# Varying a minibinder against an Activator of Hsp90 ATPase 1 family protein

Picture an isoleucine on the face of a helix, with greasy neighbours close by and charged residues around them. It was the landmark of our site, on a bacterial Activator of Hsp90 ATPase 1 family protein.

Here is the target sequence: MPSFIIKKNDMKSATHTKSFELDVPIDKLFLLFSPEGEKLWVPGWDYKNIMGTTDLSEDYVFLTENHDHGTMNAIWIVKTYDPGSHLVQFYKIEPEHKLGIVTVKCSALGPSKTKIQVTYKYIALSKAGEIFVLGFSERDYENFIEEWQKLLSDYFEQKG

And here is the starting minibinder, 93 residues long: GKKAELMRLLQQAVKLFIDALDAGSISRENLEELKEKLRQFVDLYAELFPDDEHFSDPAEIERILSSDDFEALYDLAVKFSFAAYMKVYGHNF

Computed backbone of the complex, before any changes:
Amino acid sequence: MPSFIIKKNDMKSATHTKSFELDVPIDKLFLLFSPEGEKLWVPGWDYKNIMGTTDLSEDYVFLTENHDHGTMNAIWIVKTYDPGSHLVQFYKIEPEHKLGIVTVKCSALGPSKTKIQVTYKYIALSKAGEIFVLGFSERDYENFIEEWQKLLSDYFEQKG
Amino acid sequence: GKKAELMRLLQQAVKLFIDALDAGSISRENLEELKEKLRQFVDLYAELFPDDEHFSDPAEIERILSSDDFEALYDLAVKFSFAAYMKVYGHNF
Repeated sequence: MPSFIIKKNDMKSATHTKSFELDVPIDKLFLLFSPEGEKLWVPGWDYKNIMGTTDLSEDYVFLTENHDHGTMNAIWIVKTYDPGSHLVQFYKIEPEHKLGIVTVKCSALGPSKTKIQVTYKYIALSKAGEIFVLGFSERDYENFIEEWQKLLSDYFEQKG
Repeated sequence: GKKAELMRLLQQAVKLFIDALDAGSISRENLEELKEKLRQFVDLYAELFPDDEHFSDPAEIERILSSDDFEALYDLAVKFSFAAYMKVYGHNF
């Protein structure tokens, strides 16, 4: 049998950032980047509310089901919640697979125009996670965030 | 459904890649199983998402799937891993 050496398993983490703009007031938009807010614009999104409140704060915990390829449910922890600066960060923990750090920052460009900057960092927690991180390309990330922009645009267009 | 089957096929291929990487080698039997799982995955992905940019060069994909080139097969699986996740689960925020 052939022996081989592959240098594919040295990538443990990757980070990508992409920004977009929407013609929406910042305070209406920022509220959508939460487990309750995601229900309004993300098809099929749901979460398990385990703390008895929908009010976000640092250390708020919620769960999501991940039905793909045998990964465990994700445990989400709010890392930073700063509504005054329109910043929210989450840890997304998929045990024995990967840790995600998700950052959403909104900046007002005008009374009805907002810039949204989204950063995802993934850290592999296993060999399977390393394969995922290796495939986490800038091009695929750009497509992912372009879909965010489309879904949010559609939501606000339908409202009004 | 078919999206769940797609992710199951990817998971099965990924396990075979990991086992081979841990061992530093792959048996003929396991290489053939790996190629079969990866081909089933790619065929199903193409059925579900026919206009996806990852199929810009279908002749190259077929060349890789017909080869015994473990590194090329691995690179193919890596190429599709995040894309498949996003196509199936969308915005798991």

Nobody measured binding; every structure and outcome here was computed. Each step mutated the current lead, the best binder up to that point, and was compared with it.

## Step 1: H to A at position 91

Near the binder's tail, H91 lay against the target's V42, E147 and L151. Binding-wise, the alanine variant was predicted to be improved, and it became the current lead.

A91 still touched target V42, and its backbone hydrogen-bonded to target W148. The backbone of binder F93 also bonded to target K92. Perhaps a smaller side chain let the tail settle more comfortably.

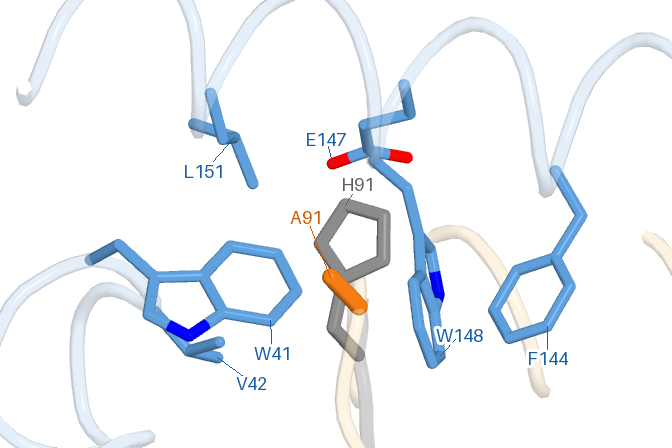
H to A at position 91 near target V42, E147, W148 and L151, with the old side chain gray, the new one orange and target residues blue. Here and below, any dashes link polar atoms that lie close in one sampled model; the text follows the consensus of the predictions, so the two can differ.

## Step 2: G to S at position 1, Y to V at position 85

The binder's G1 had no lasting contact, while Y85, on helix 4, rested on target F132 and hydrogen-bonded to target K92 and E94. Against the current lead, this variant lost heavily on predicted affinity and was dropped.

V85 retained only the F132 contact, and S1 found no partner. Elsewhere, binder Q11 gained target H69, but the tail lost contacts with target W45 and K92. Valine cannot make tyrosine's side-chain hydrogen bonds, which may have mattered in this lead, although the two mutations were not separated.

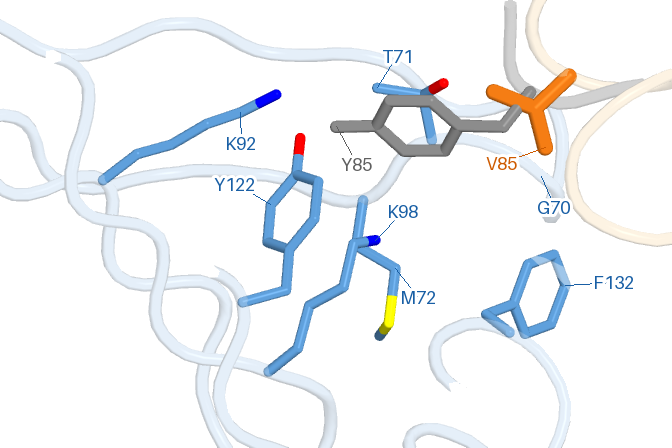
Y to V at position 85, with target K92, K98, Y122 and F132.

## Step 3: I to V at position 18

Over on binder helix 1, I18 touched the target's K127, A128 and I131, our landmark isoleucine. Following the change to valine, the modelled complex was more stable, and the mutation was kept.

V18 no longer reached I131, but binder V78 now did, and binder L21 met target K127. Binder Y85 lost its bond to target E94. Trimming one carbon may have let the neighbours fit better.

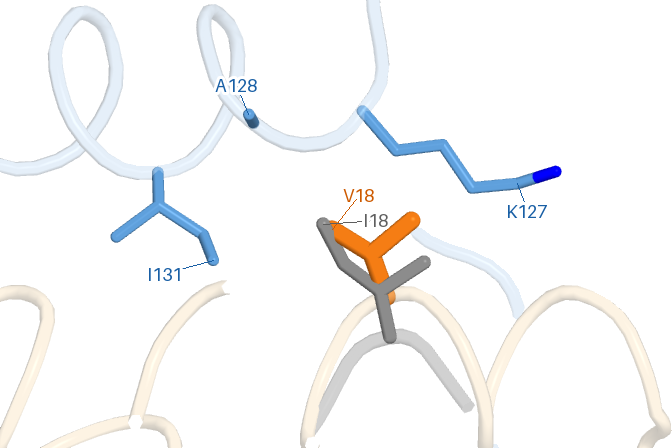
I to V at position 18, beside target K127, A128 and I131.

## Step 4: E to D at position 71, V to A at position 78

On binder helix 4, E71 leaned on target K7, and V78 on target I131 and L134. Our model estimated that shortening both boosted binding, so both were carried forward.

D71 only grazed target K7 and K8, while A78 kept both its partners. Binder F17 reached target I131, and binder Y85 gave up its bond to target K92. Alanine suits helices and might allow a closer approach, but we cannot credit either mutation alone.

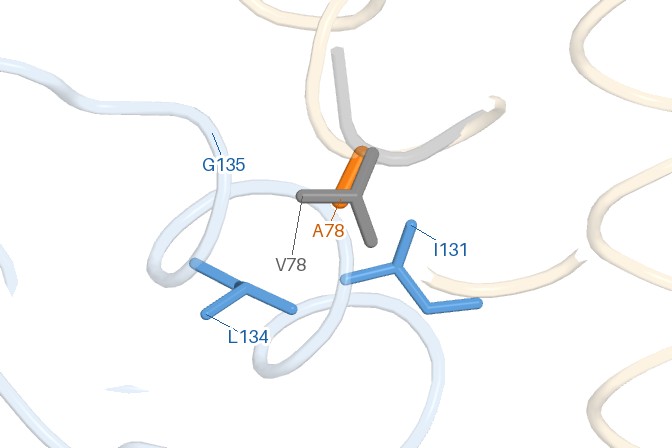
V to A at position 78, facing target I131, L134 and G135.

## Step 5: Y to V at position 74

One helical turn away, binder Y74 stretched across target K8, I131 and L134. In predicted binding, the valine variant was impaired, so the tyrosine stayed.

V74 scarcely reached any of those residues. This position seemed to need a large side chain to span the gap.

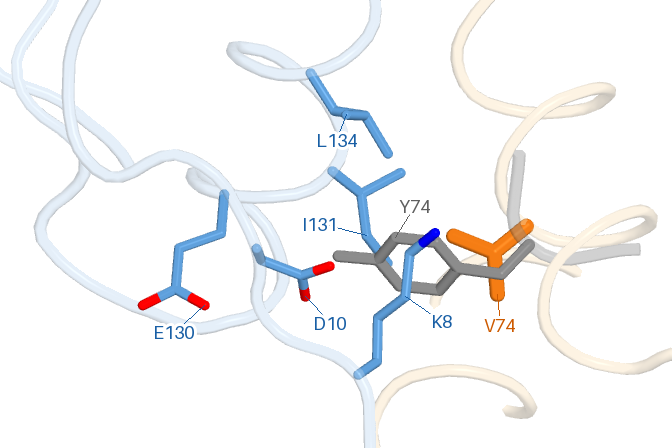
Y to V at position 74, with target K8, I131 and L134.

## Step 6: F to L at position 17

Back on helix 1, binder F17 touched target I131. The leucine variant roughly tied with the current lead on computed affinity and was not adopted.

L17 made the same contact, suggesting that either hydrophobic residue would serve. Elsewhere, binder D75 gained a salt bridge to target K7, and binder I26 left target I6.

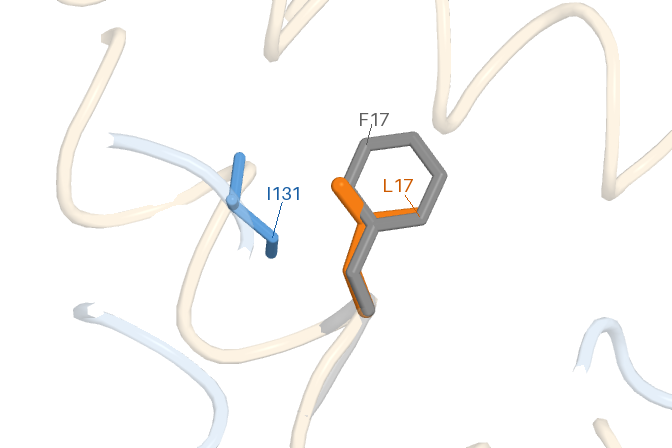
F to L at position 17, next to target I131.

## Step 7: V to E at position 14, R to K at position 28

Binder V14, on helix 1, sat against target A128 and I131, and R28, on helix 2, against target F4. Following both mutations, the predicted complex was about equally stable, and the lead stood.

E14 held on to I131 alone, and K28 merely brushed F4. Apparently the lost packing had contributed little.

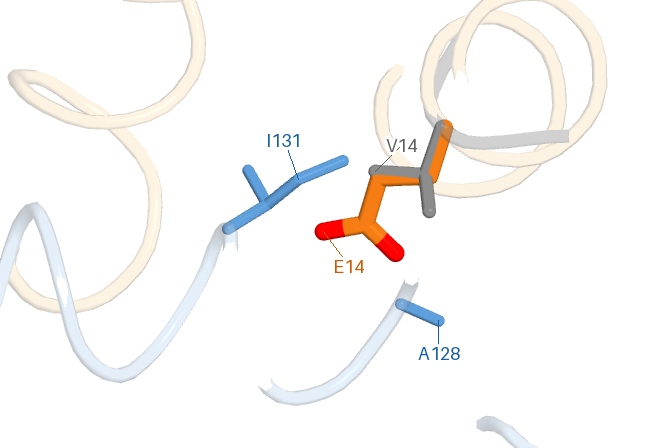
V to E at position 14, near target A128 and I131.

## Step 8: M to A at position 86

Late in helix 4, binder M86 rested on target F144. Our model estimated that alanine did not appreciably change binding, and the methionine remained.

A86 was almost out of reach of F144. So notice that a plausible hydrophobic contact can be dispensable, perhaps here because binder F82 covered the same ring.

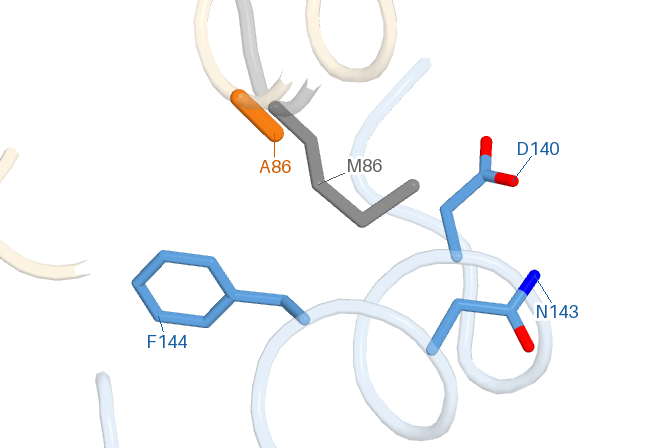
M to A at position 86, with target D140, N143 and F144.

## Step 9: Q to G at position 11, H to N at position 54

Binder Q11, on helix 1, hydrogen-bonded to the backbone of target D68, and H54, in a binder loop, bonded to target D140. Binding-wise, the double variant was predicted to be severely impaired, and it was discarded.

The binder sat in a different pose, with G11 just grazing target I77 and N54 lacking a regular partner. Those hydrogen bonds may have helped orient it, and glycine may have loosened the helix. Either mutation could have been responsible.

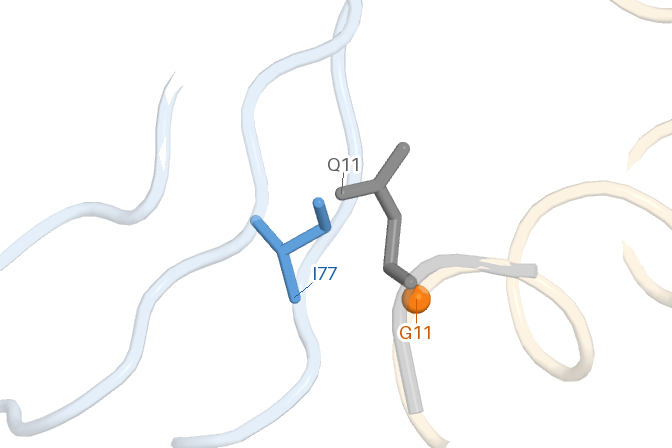
Q to G at position 11 near target I77, with the old binder laid onto the new pose.

## Step 10: V to I at position 14, D to N at position 22

On binder helix 1, V14 touched target A128 and I131, and D22 formed a salt bridge with target K127. Against the current lead, this variant about tied on expected affinity, and neither mutation was kept.

I14 had the same partners as valine, and N22 still lay against K127 without the charge pairing. Binder F17 slipped off target I131. The salt bridge may have been worth little, unless the mutations offset each other.

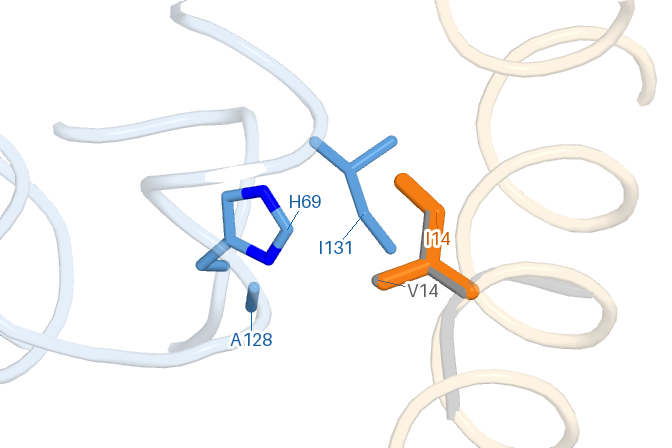
V to I at position 14, among target H69, A128 and I131.

## Step 11: Y to E at position 74, F to N at position 82

Consider two rings on binder helix 4: Y74 covered target K8, I131 and L134, while F82 nestled among target F132, F136, D140 and F144. Following their replacement, the modelled complex was far less stable, so both rings stayed.

E74 touched only target L134, N82 only target G135, and binder V14 and F17 came away from target I131. Smaller polar residues probably left this greasy surface poorly covered, though we cannot apportion the loss.

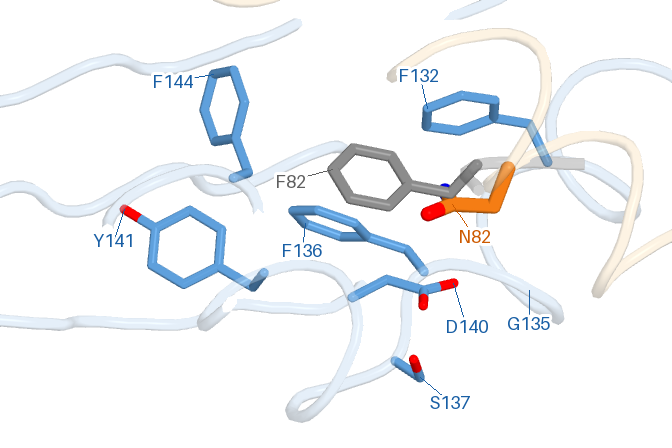
F to N at position 82, with target F132, G135, F136 and F144.

## Step 12: F to L at position 17, Y to P at position 85

Binder F17 touched target I131. Binder Y85 by now lay against target D68 and F132 and hydrogen-bonded to the D68 backbone. Our model estimated that the pair of mutations boosted binding, and this became the current lead.

L17 kept I131, and P85 touched only D68. Binder M7 and L21 gained target D68 and K7 respectively, and binder G24 made a backbone-to-backbone hydrogen bond with target I5, while packing on target I6 was lost.

Remember that the leucine alone made little difference to this same lead, which points to the proline. Proline can bend a helix and may have reseated the binder in a way valine had not. The tyrosine had also already lost its bonds to target K92 and E94, so replacing it may have cost less than in step 2.

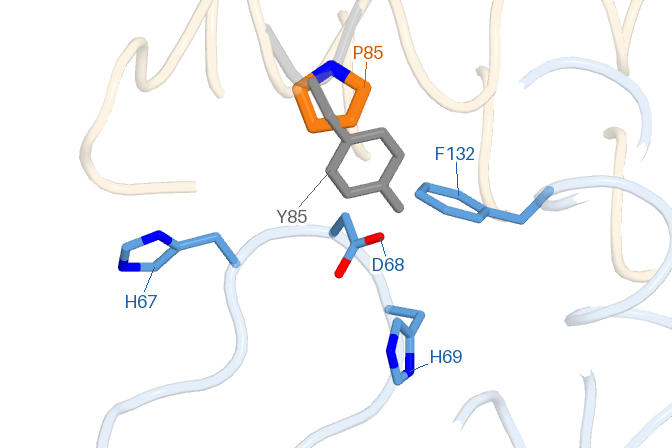
Y to P at position 85, beside target H67, D68, H69 and F132.

## Step 13: F to M at position 82

Binder F82 now contacted target F132, F136, D140, Y141 and F144. In predicted binding, the methionine variant was essentially unchanged, and the lead kept its phenylalanine.

M82 reached all the same residues, while nearby contacts shifted from target K7 toward K8. A long, flexible hydrophobic chain could apparently stand in for the ring.

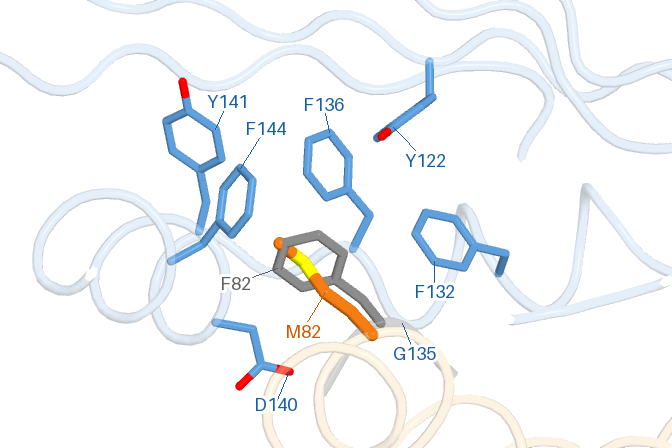
F to M at position 82, among target F132, F136, Y141 and F144.

## Step 14: F to Q at position 82

That same F82, in the target's aromatic cluster, next became glutamine. Against the current lead, the variant lost on predicted affinity and was set aside.

Q82 retained target F132, F136 and D140 but missed Y141 and F144. Binder Q11 and G24 also lost their hydrogen bonds to the target backbone. Glutamine is close to methionine in size, so polarity was the likely problem.

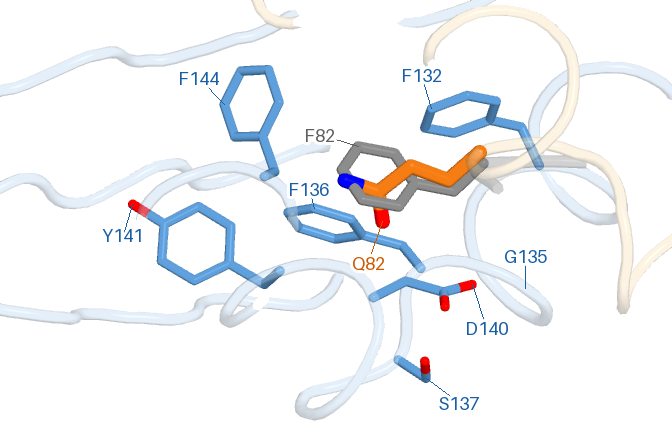
F to Q at position 82, with target F132, F136, D140, Y141 and F144.

## Step 15: G to Y at position 24, A to H at position 78

G24, in a binder loop, paired its backbone with that of target I5, and binder A78 sat against target I131 and L134. Following these mutations, the computed complex was less stable, and neither was retained.

Y24 lost the backbone bond and only skimmed target F4 and I5. H78 kept alanine's partners, and binder S81 gained hydrogen bonds to the backbone of target I131 and F132. The loop may have needed glycine's flexibility, or histidine may have been too bulky; the contacts did not settle which.

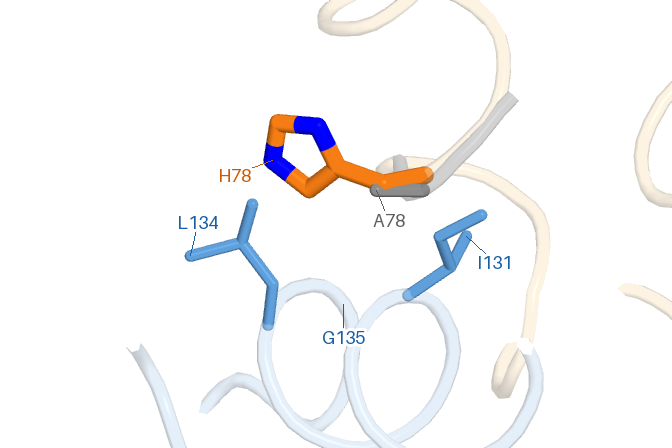
A to H at position 78, facing target I131, L134 and G135.

## The resulting design

The best design overall came from step 12, and it was predicted to bind far better than the start. It carried F to L at position 17, I to V at position 18, E to D at position 71, V to A at position 78, Y to P at position 85 and H to A at position 91.

Here is its sequence: GKKAELMRLLQQAVKLLVDALDAGSISRENLEELKEKLRQFVDLYAELFPDDEHFSDPAEIERILSSDDFDALYDLAAKFSFAAPMKVYGANF

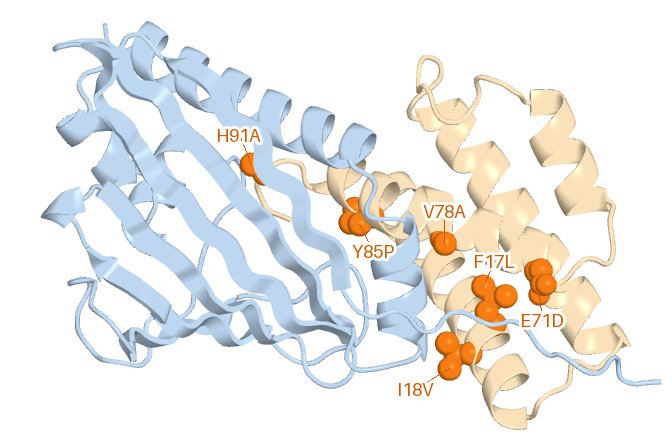
The whole final complex, with the target pale blue, the binder pale orange and side chains that differ from the start as orange spheres.

## What this target wanted from a binder

So what should you take away? The predictions favored generous hydrophobic cover from helix 4: tyrosine at binder position 74 over target I131 and L134, and phenylalanine or methionine at 82 among the target's aromatic rings. Around those anchors they favored compact residues, with valine at 18, alanine at 91, and aspartate at 71 together with alanine at 78. Proline was favored at 85, at least in the later setting, while positions 14, 17, 22, 28 and 86 tolerated the changes tried.

The favored design also held the target's edges through hydrogen bonds from binder Q11, G24 and H54, although none of these was mutated alone. The predictions argued against disturbing those links, against valine at 85 and histidine at 78 in the pairs tested, and most directly against a short side chain at 74 or a polar one at 82.